Student: What is the target, and where is its site?

Tutor: It is a bacterial transcriptional regulator of the ArsR family, and the site is a mostly helical surface with a little adjoining loop. The structures and binding changes we discuss are all computed predictions, not laboratory observations.

Student: The target sequence is: MGFREDVRRAKAFTDESRLAILLALQDGEKCGCSLMELLKISQPTLSHHMKILCDSDLVVCRKDGKWTYYSISPEGVESFKEMISSYTRYDNSRKCCAAKH

The starting binder, a nanobody of 114 residues, is: DVQLQESGGGLVQAGGSLRLSCAASGSIDSFRILGWWRQAPGKEREFVARILGEDNIALADSVKGRFTISIDSAENTLALQMNRLKPEDTAVYYCFAMGGGHYWGQGTQVTVSS

This is the structural model for those sequences.
């Protein structure tokens, strides 16, 4: 697991439209048409964002005939939380050296 | 938990106007998506309008040019101004918010008589 992969996965959170898509999916699986209507975005724009979200493992795409359906991946969410935790540990109990006089 | 409460519904003649308000129990500025949906008798709930963030607005094609969605931070409300109302606009209107959860109001009836 390297920095390049972690950066790629973090791209899911660097765009307002992708954040809105994640919020929209919180109540269940949706087709691309529903997402386009809710967010008022074009098919090419939706396809771009969904590729990034699926590549981040946060969203699972399921094809059923001509239709693509999207849902939040619970496994992807837990993996992403673990990745964030690895970069955000802290211990603020140690102090920089101070002059003693 | 957030509570949403709609107001401003009622009976109006075709061509008239109504202004709906949605009050939130917490700060309305904390939400990322705010909007309005409506449901006519015997029909599925239909998208009306939404705001992403502060200024990214979308409206359903059927209401463009007639309806305006806005946030009043001072009043802590989401508003829907409905002008040139048609009988087809008759429905229960629901306020909707996303940010830390999905929240719906109880709905307010709008009836447009011909």
């Amino acid at each position: 697991m390297g920095f390049r992969e972690d950066v790629r996965r973090a791209k899911a959170f660097t765009d307002e439209s992708r954040l809105a898509i994640l919020l929209a999916l919180q109540d269940g699986e949706k087709c691309g048409c529903s997402l386009m209507e809710l967010l008022k975005i074009s098919q090419p724009t939706l396809s771009h964002h969904m590729k990034i979200l699926c590549d981040s493992d946060l969203v699972v795409c399921r094809k059923d005939g001509k239709w693509t359906y999207y849902s939040i991946s619970p496994e992807g969410v837990e993996s992403f939380k673990e990745m964030i935790s690895s970069y955000t540990r802290y211990d603020n109990s140690r102090k920089c050296c101070a002059a003693k006089h | 938990d957030v509570q949403l409460q709609e107001s401003g519904g009622g009976l109006v003649q075709a061509g008239g106007s109504l202004r709906l308000s949605c009050a939130a129990s917490g700060s309305i500025d904390s939400f990322r998506i705010l909007g309005w949906w409506r449901q006519a008798p015997g029909k599925e709930r239909e998208f009306v309008a939404r705001i992403l963030g502060e200024d990214n607005i979308a409206l359903a094609d059927s209401v463009k040019g007639r309806f305006t969605i806005s946030i009043d931070s001072a009043e802590n409300t989401l508003a829907l101004q409905m002008n040139r109302l048609k009988p087809e606009d008759t429905a229960v209107y629901y306020c909707f918010a996303m940010g830390g959860g999905h929240y719906w109001g109880q709905g307010t009836q709008v009836t447009v008589s011909s």

Numbering runs sequentially along each chain, not by an antibody scheme. Would R50Q/L52I/G100I make the binder better?

Tutor: Probably not; it looks worse. In CDR2, Arg50 loses its charge and Leu52 changes shape, while CDR3 gains a bulky hydrophobic side chain. Neither the start nor this variant can be placed reliably on the target, so contacts don't explain the drop.

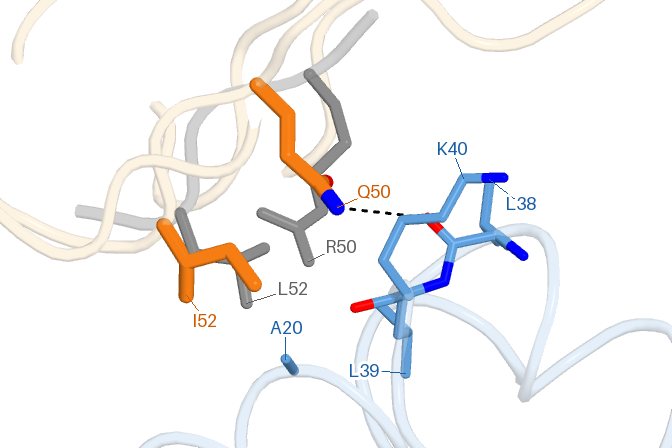
R50Q/L52I with target Ala20, Leu38, Leu39 and Lys40, showing old side chains in gray, new ones in orange and target residues in blue. These views use one predicted model apiece and draw its polar contacts as dashes; some don't hold up in repeat predictions, and the text doesn't count them.

Student: Would R50Q/L52I/G99R bind better or worse than the start?

Tutor: Worse, by prediction. The same CDR2 pair now comes with a long, positive arginine in CDR3. The pose stays uncertain, and this step cannot separate the three swaps.

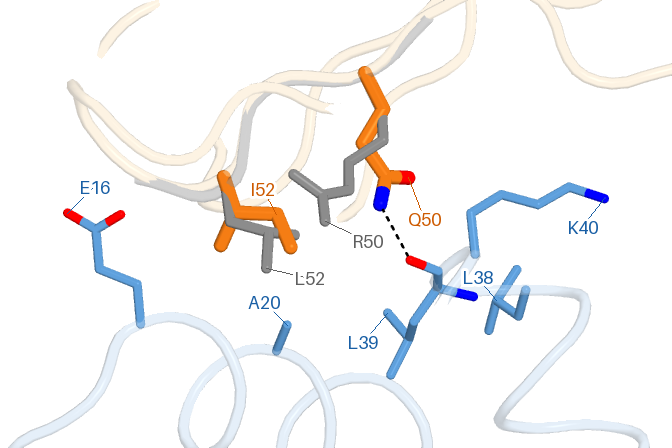
R50Q/L52I with target Glu16, Ala20, Leu38, Leu39 and Lys40, the old binder overlaid on the new pose.

Student: Does L52I alone increase binding, decrease it or leave it unchanged?

Tutor: It decreases predicted binding. Isoleucine is similarly hydrophobic to leucine but branches closer to the backbone. Without a dependable pose, I can't tie that difference to any target residue.

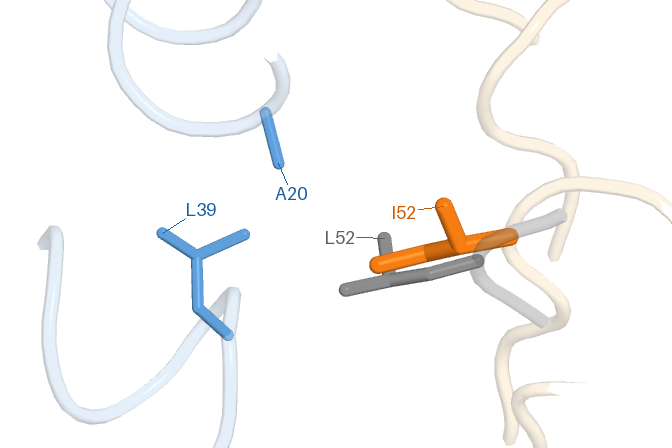
L52I with target Ala20 and Leu39.

Student: Is the binder worse after R50Q alone?

Tutor: Yes, it is predicted to bind worse. Glutamine is shorter than arginine and neutral, though still able to form hydrogen bonds. No partner can be assigned to either with confidence.

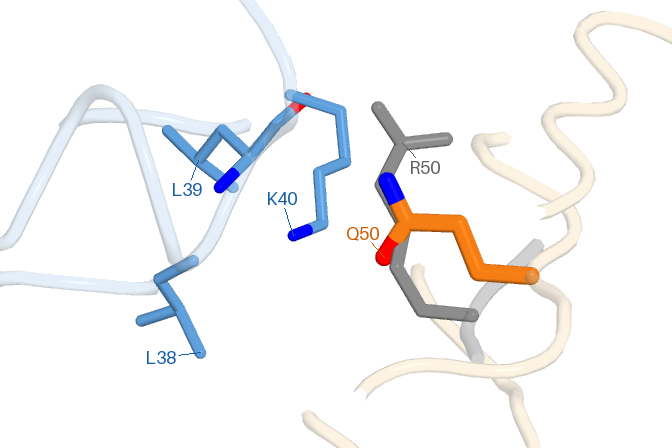
R50Q with target Leu38, Leu39 and Lys40.

Student: Would G99R by itself improve the binder?

Tutor: Probably not; it looks worse. This spot in CDR3 trades glycine's flexibility for bulk and charge, and the binder still has no settled position.

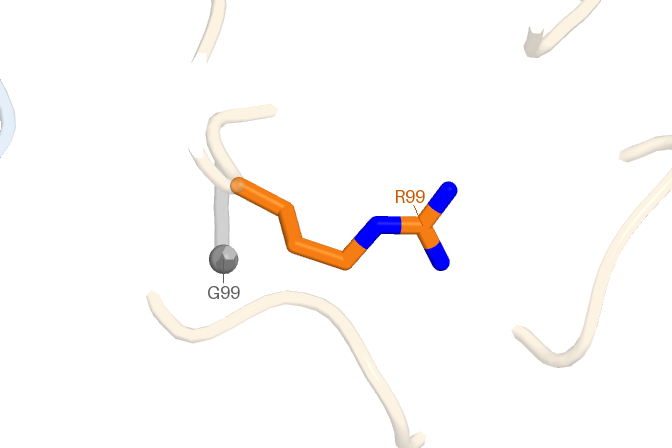
G99R, with no target residue near enough to draw.

Student: Would G100I bind better or worse than the start?

Tutor: Neither; the prediction is about the same. Ile100 finds no consistent partner on the target, which may be why the extra hydrophobic surface earns nothing. The swap is not kept.

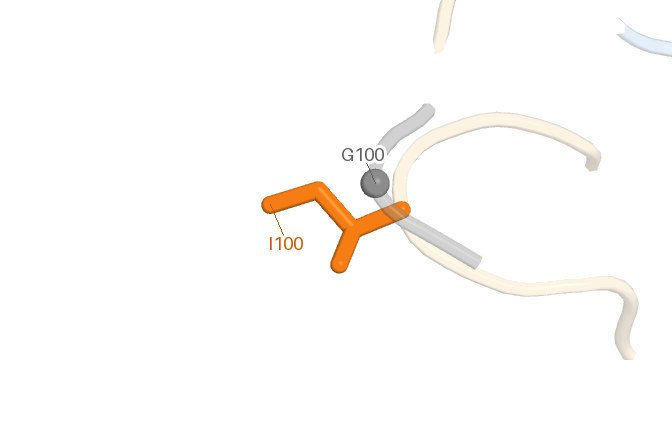
G100I, with no target residue within drawing range.

Student: How would you classify the effect of R50G?

Tutor: As a decrease in predicted binding. Removing the side chain, like changing it to glutamine, does the starting design no good. The pose is too uncertain to say why.

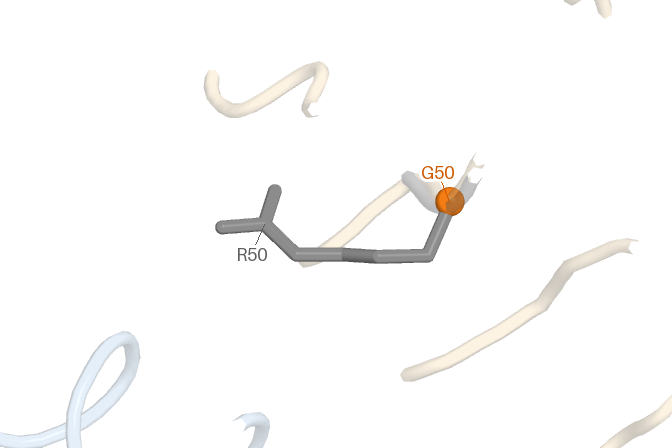
R50G, the old binder overlaid on the new pose, with no target residue near enough to draw.

Student: Is the binder worse after A58R?

Tutor: Yes, it is expected to bind worse. A small methyl group in CDR2 becomes a long, charged side chain, with no trustworthy contacts before or after.

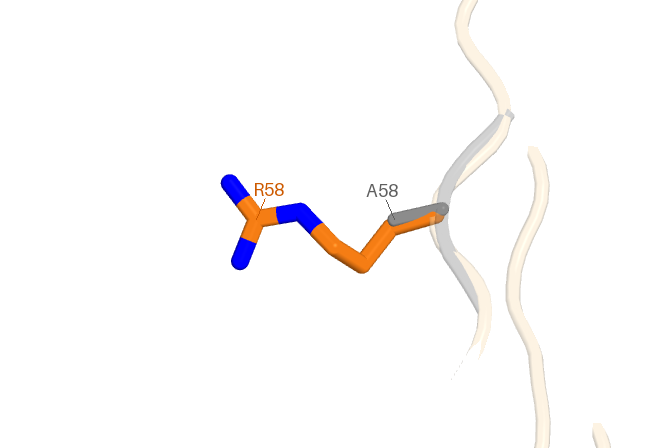
A58R, the old binder overlaid on the new pose, with no target residue in range.

Student: Would D55Y make it better?

Tutor: Probably not; it looks unchanged. An aromatic ring replaces a negative charge in CDR2, but Tyr55 makes no lasting contact with the target. The start remains the best design so far.

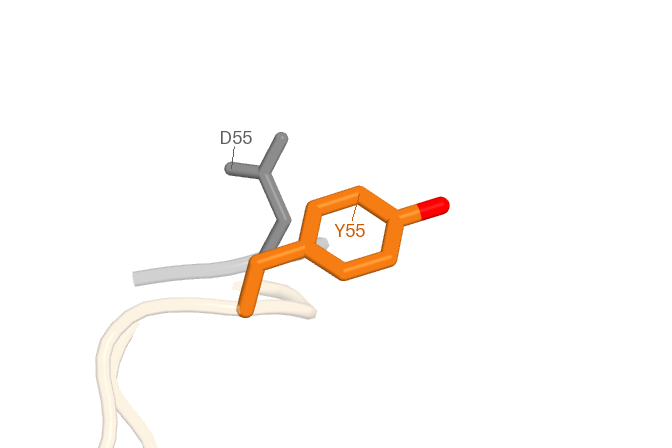
D55Y, with no target residue close enough to show.

Student: Would R32L/I33V/R50K bind better or worse?

Tutor: Worse, in the prediction. CDR1 loses a charge at 32 and a methyl group at 33, while position 50 stays positive. No clear pose emerges, and no single swap can take the blame.

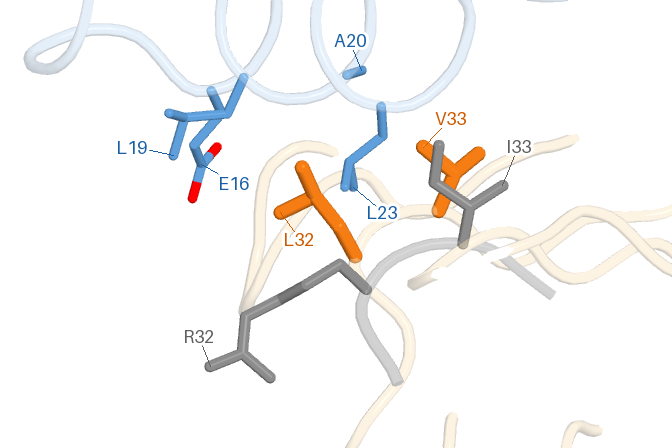
R32L/I33V with target Glu16, Leu19, Ala20 and Leu23.

Student: Does H102F raise binding, lower it or leave it alone?

Tutor: It lowers computed binding. A polar ring in CDR3 becomes a purely hydrophobic one, but the placement remains doubtful, so contacts offer no reason.

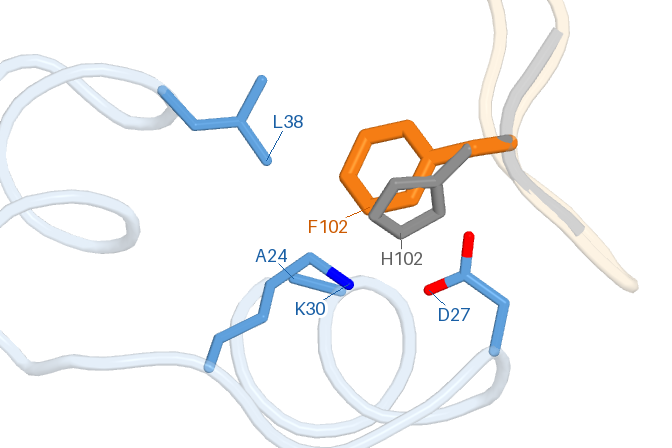
H102F with target Ala24, Asp27, Lys30 and Leu38, the old binder overlaid on the new pose.

Student: Is the binder worse after R32A/R50Q/G101A?

Tutor: No, it is predicted to bind better, and it becomes the best design so far. Where the start has no reliable pose, binder Ala32 now rests against target Ala20. Binder Gln50 hydrogen-bonds to the backbone of target Leu38 and lies against target Lys40. Ala101, in CDR3, has no regular contact.

Student: Why does that differ from R50Q alone?

Tutor: Its effect seems to depend on its company. Perhaps a small residue at 32 lets CDR1 approach the helix, so that the neutral amide at 50 can reach the target backbone beside a positive lysine. That is an inference, and all three swaps go forward together.

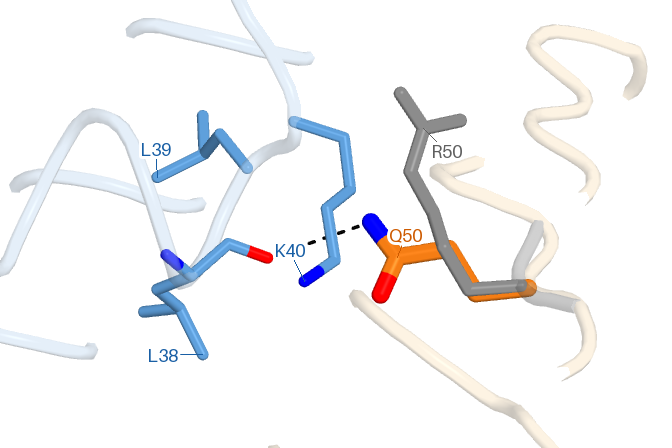
R50Q with target Leu38, Leu39 and Lys40, the old binder overlaid on the new pose.

Student: Would adding I33A make this design better?

Tutor: Probably not; it looks far worse. Ile33 in CDR1 packs against target Leu38, and with alanine the defined pose disappears. Alanine is presumably too short to maintain that hydrophobic contact, so Ile33 stays.

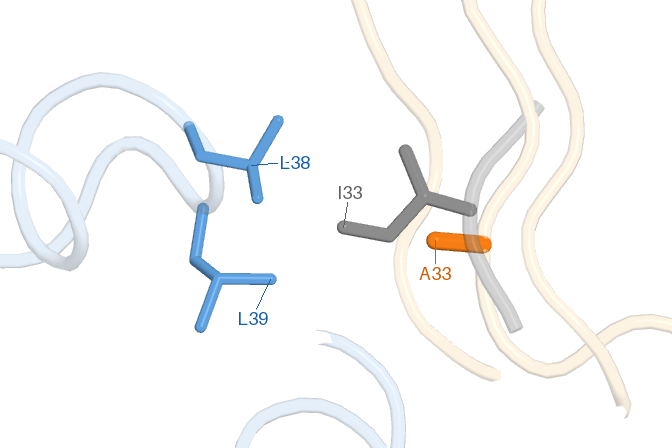
I33A with target Leu38 and Leu39.

Student: Would L52I, on this background, bind better or worse than the best design so far?

Tutor: Better, by prediction, and it is kept. Binder Leu52 lies against target Glu16 and Ser17, whereas Ile52 meets Glu16 and the hydrophobic Leu39. Target Glu16 also gains hydrogen bonds with binder Asn56 and, through a backbone contact, binder Asp55, although binder Met98 loses its packing against target Ala20.

The earlier branch may seat CDR2 more snugly. The same swap hurts the starting design, which suggests that such a fine adjustment pays only once the surrounding interface is in place.

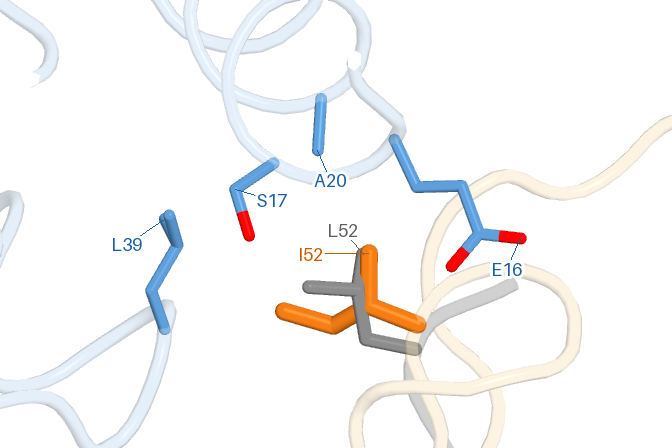
L52I with target Glu16, Ser17, Ala20 and Leu39.

Student: How would you classify I33L/N56Y/A58M?

Tutor: As a large decrease in predicted binding. Beforehand, binder Ile33 touches target Ala20 and Leu38, binder Asn56 hydrogen-bonds to target Glu16, and binder Ala58 sits against target Lys40. Afterwards there is no dependable pose. Altered branching, a lost amide or crowding could each be responsible.

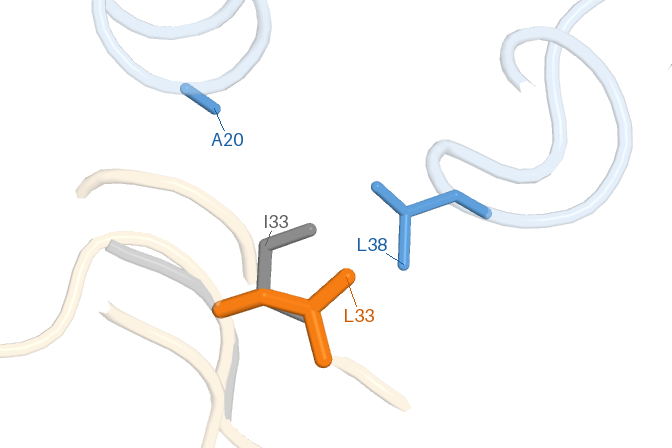
I33L with target Ala20 and Leu38, the variant overlaid on the earlier design's pose.

Student: Is the binder worse after I52A/N56S/A58E?

Tutor: Yes, it is expected to bind far worse, and its placement becomes uncertain. Alanine removes most of the side chain that meets target Glu16 and Leu39, and serine may be too short to bond with Glu16. Glutamate at 58 might seem a natural partner for target Lys40, but it doesn't rescue this combination.

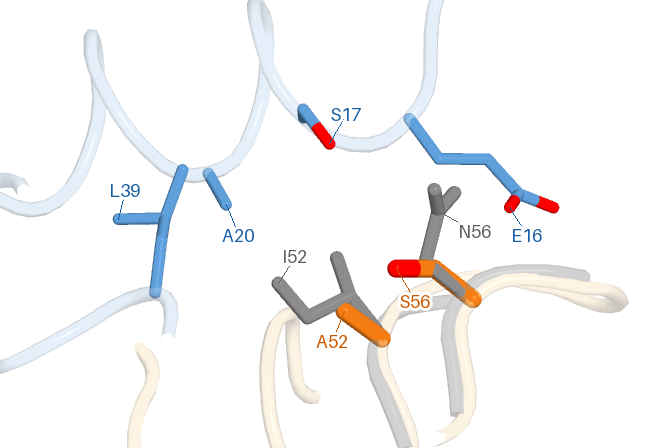
I52A/N56S with target Glu16, Ser17, Ala20 and Leu39, the variant overlaid on the earlier design's pose.

Student: Would Q50W make the binder better?

Tutor: Probably not; it looks far worse. In the best design so far, Gln50 hydrogen-bonds to the backbone of target Leu38 and Leu39 and leans on target Lys40. With tryptophan, no convincing pose remains. Its rigid rings cannot mimic an amide that both donates and accepts hydrogen bonds, and they may not fit where the helix gives way to the loop.

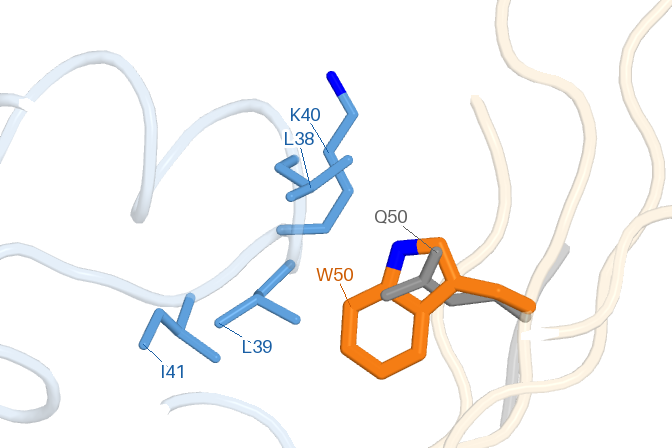
Q50W with target Leu38, Leu39, Lys40 and Ile41.

Student: Would G99R, on this background, bind better or worse?

Tutor: Better, as computed, so it goes forward. Binder Gly99 only grazes target Leu23, while Arg99 packs against it. Leucine offers no charge to pair with, so arginine's long hydrocarbon stem is the likelier contributor. In the starting design, where this swap hurts, CDR3 may not be held within reach of that leucine.

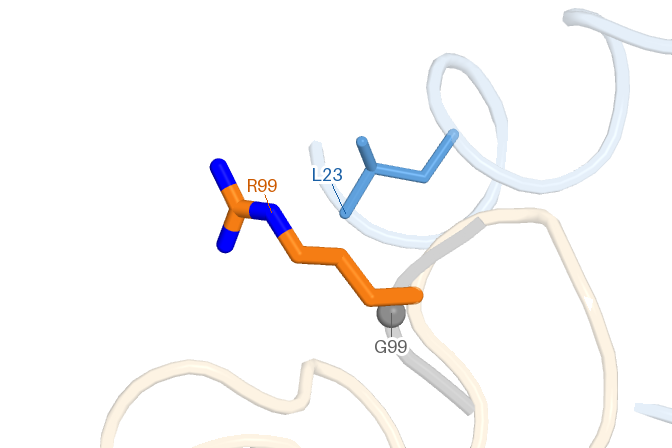
G99R with target Leu23.

Student: Does D55Y/G100I/H102K increase binding, decrease it or leave it unchanged?

Tutor: It increases predicted binding, and all three swaps are kept. Binder Tyr55 preserves the backbone hydrogen bond with target Glu16 while removing aspartate's negative charge from beside it. In CDR3, Ile100 only brushes target Leu23 and Gln26, and Lys102 only brushes target Leu38, much like the residues they replace. Elsewhere, binder Met98 gains packing against target Leu38, and binder Gln50 loses its packing against target Lys40.

Relief of charge repulsion is a plausible reason. However, D55Y and G100I each make little difference to the start, and none of the three is isolated here, so the credit belongs to the set.

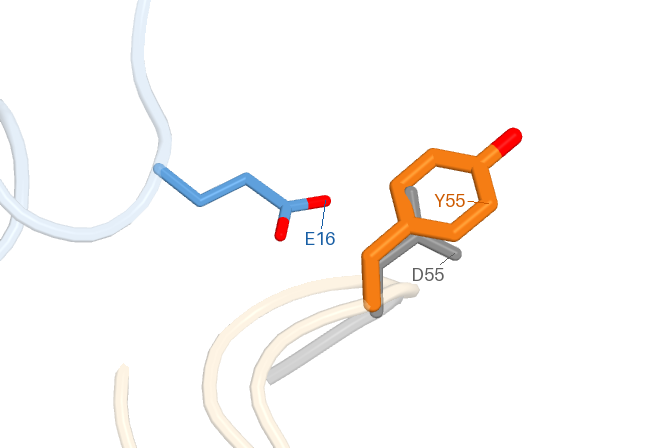
D55Y with target Glu16.

Student: Which design is best overall?

Tutor: The one from that step, carrying R32A/R50Q/L52I/D55Y/G99R/G100I/G101A/H102K. It is predicted to bind far better than the start, with a confidently modelled interface. Its sequence is: DVQLQESGGGLVQAGGSLRLSCAASGSIDSFAILGWWRQAPGKEREFVAQIIGEYNIALADSVKGRFTISIDSAENTLALQMNRLKPEDTAVYYCFAMRIAKYWGQGTQVTVSS

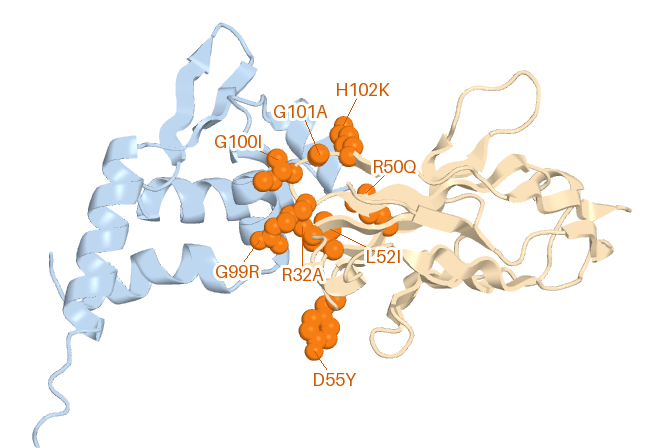
The whole final complex, with the target pale blue, the binder pale orange and side chains that differ from the start as orange spheres.

Student: What does this target want from a binder?

Tutor: The predictions favor close packing on its hydrophobic helical residues, supported by hydrogen bonds. In CDR1, that means a small Ala32 against target Ala20 and a full-sized Ile33 against target Leu38. In CDR3, the long side chains of Met98 and Arg99 cover target Leu38 and Leu23.

In CDR2, they favor the slim amide of Gln50 for the backbone of target Leu38 and Leu39, and the branched Ile52 against target Glu16 and Leu39. Target Glu16 also hydrogen-bonds with binder Asn56 and has backbone bonds involving binder Glu54 and Tyr55. A neutral residue at 55 seems suitable, while Glu54 still leaves a like charge nearby, with untested effect. Binder Ala58 and framework Phe47 rest against target Lys40.

The predictions argue against shrinking binder position 33, putting a bulky ring at 50, or disturbing several established contacts at once. They also favor judging each swap in context, since Gln50, Ile52 and Arg99 each look harmful alone in the starting design, yet all belong to the best one.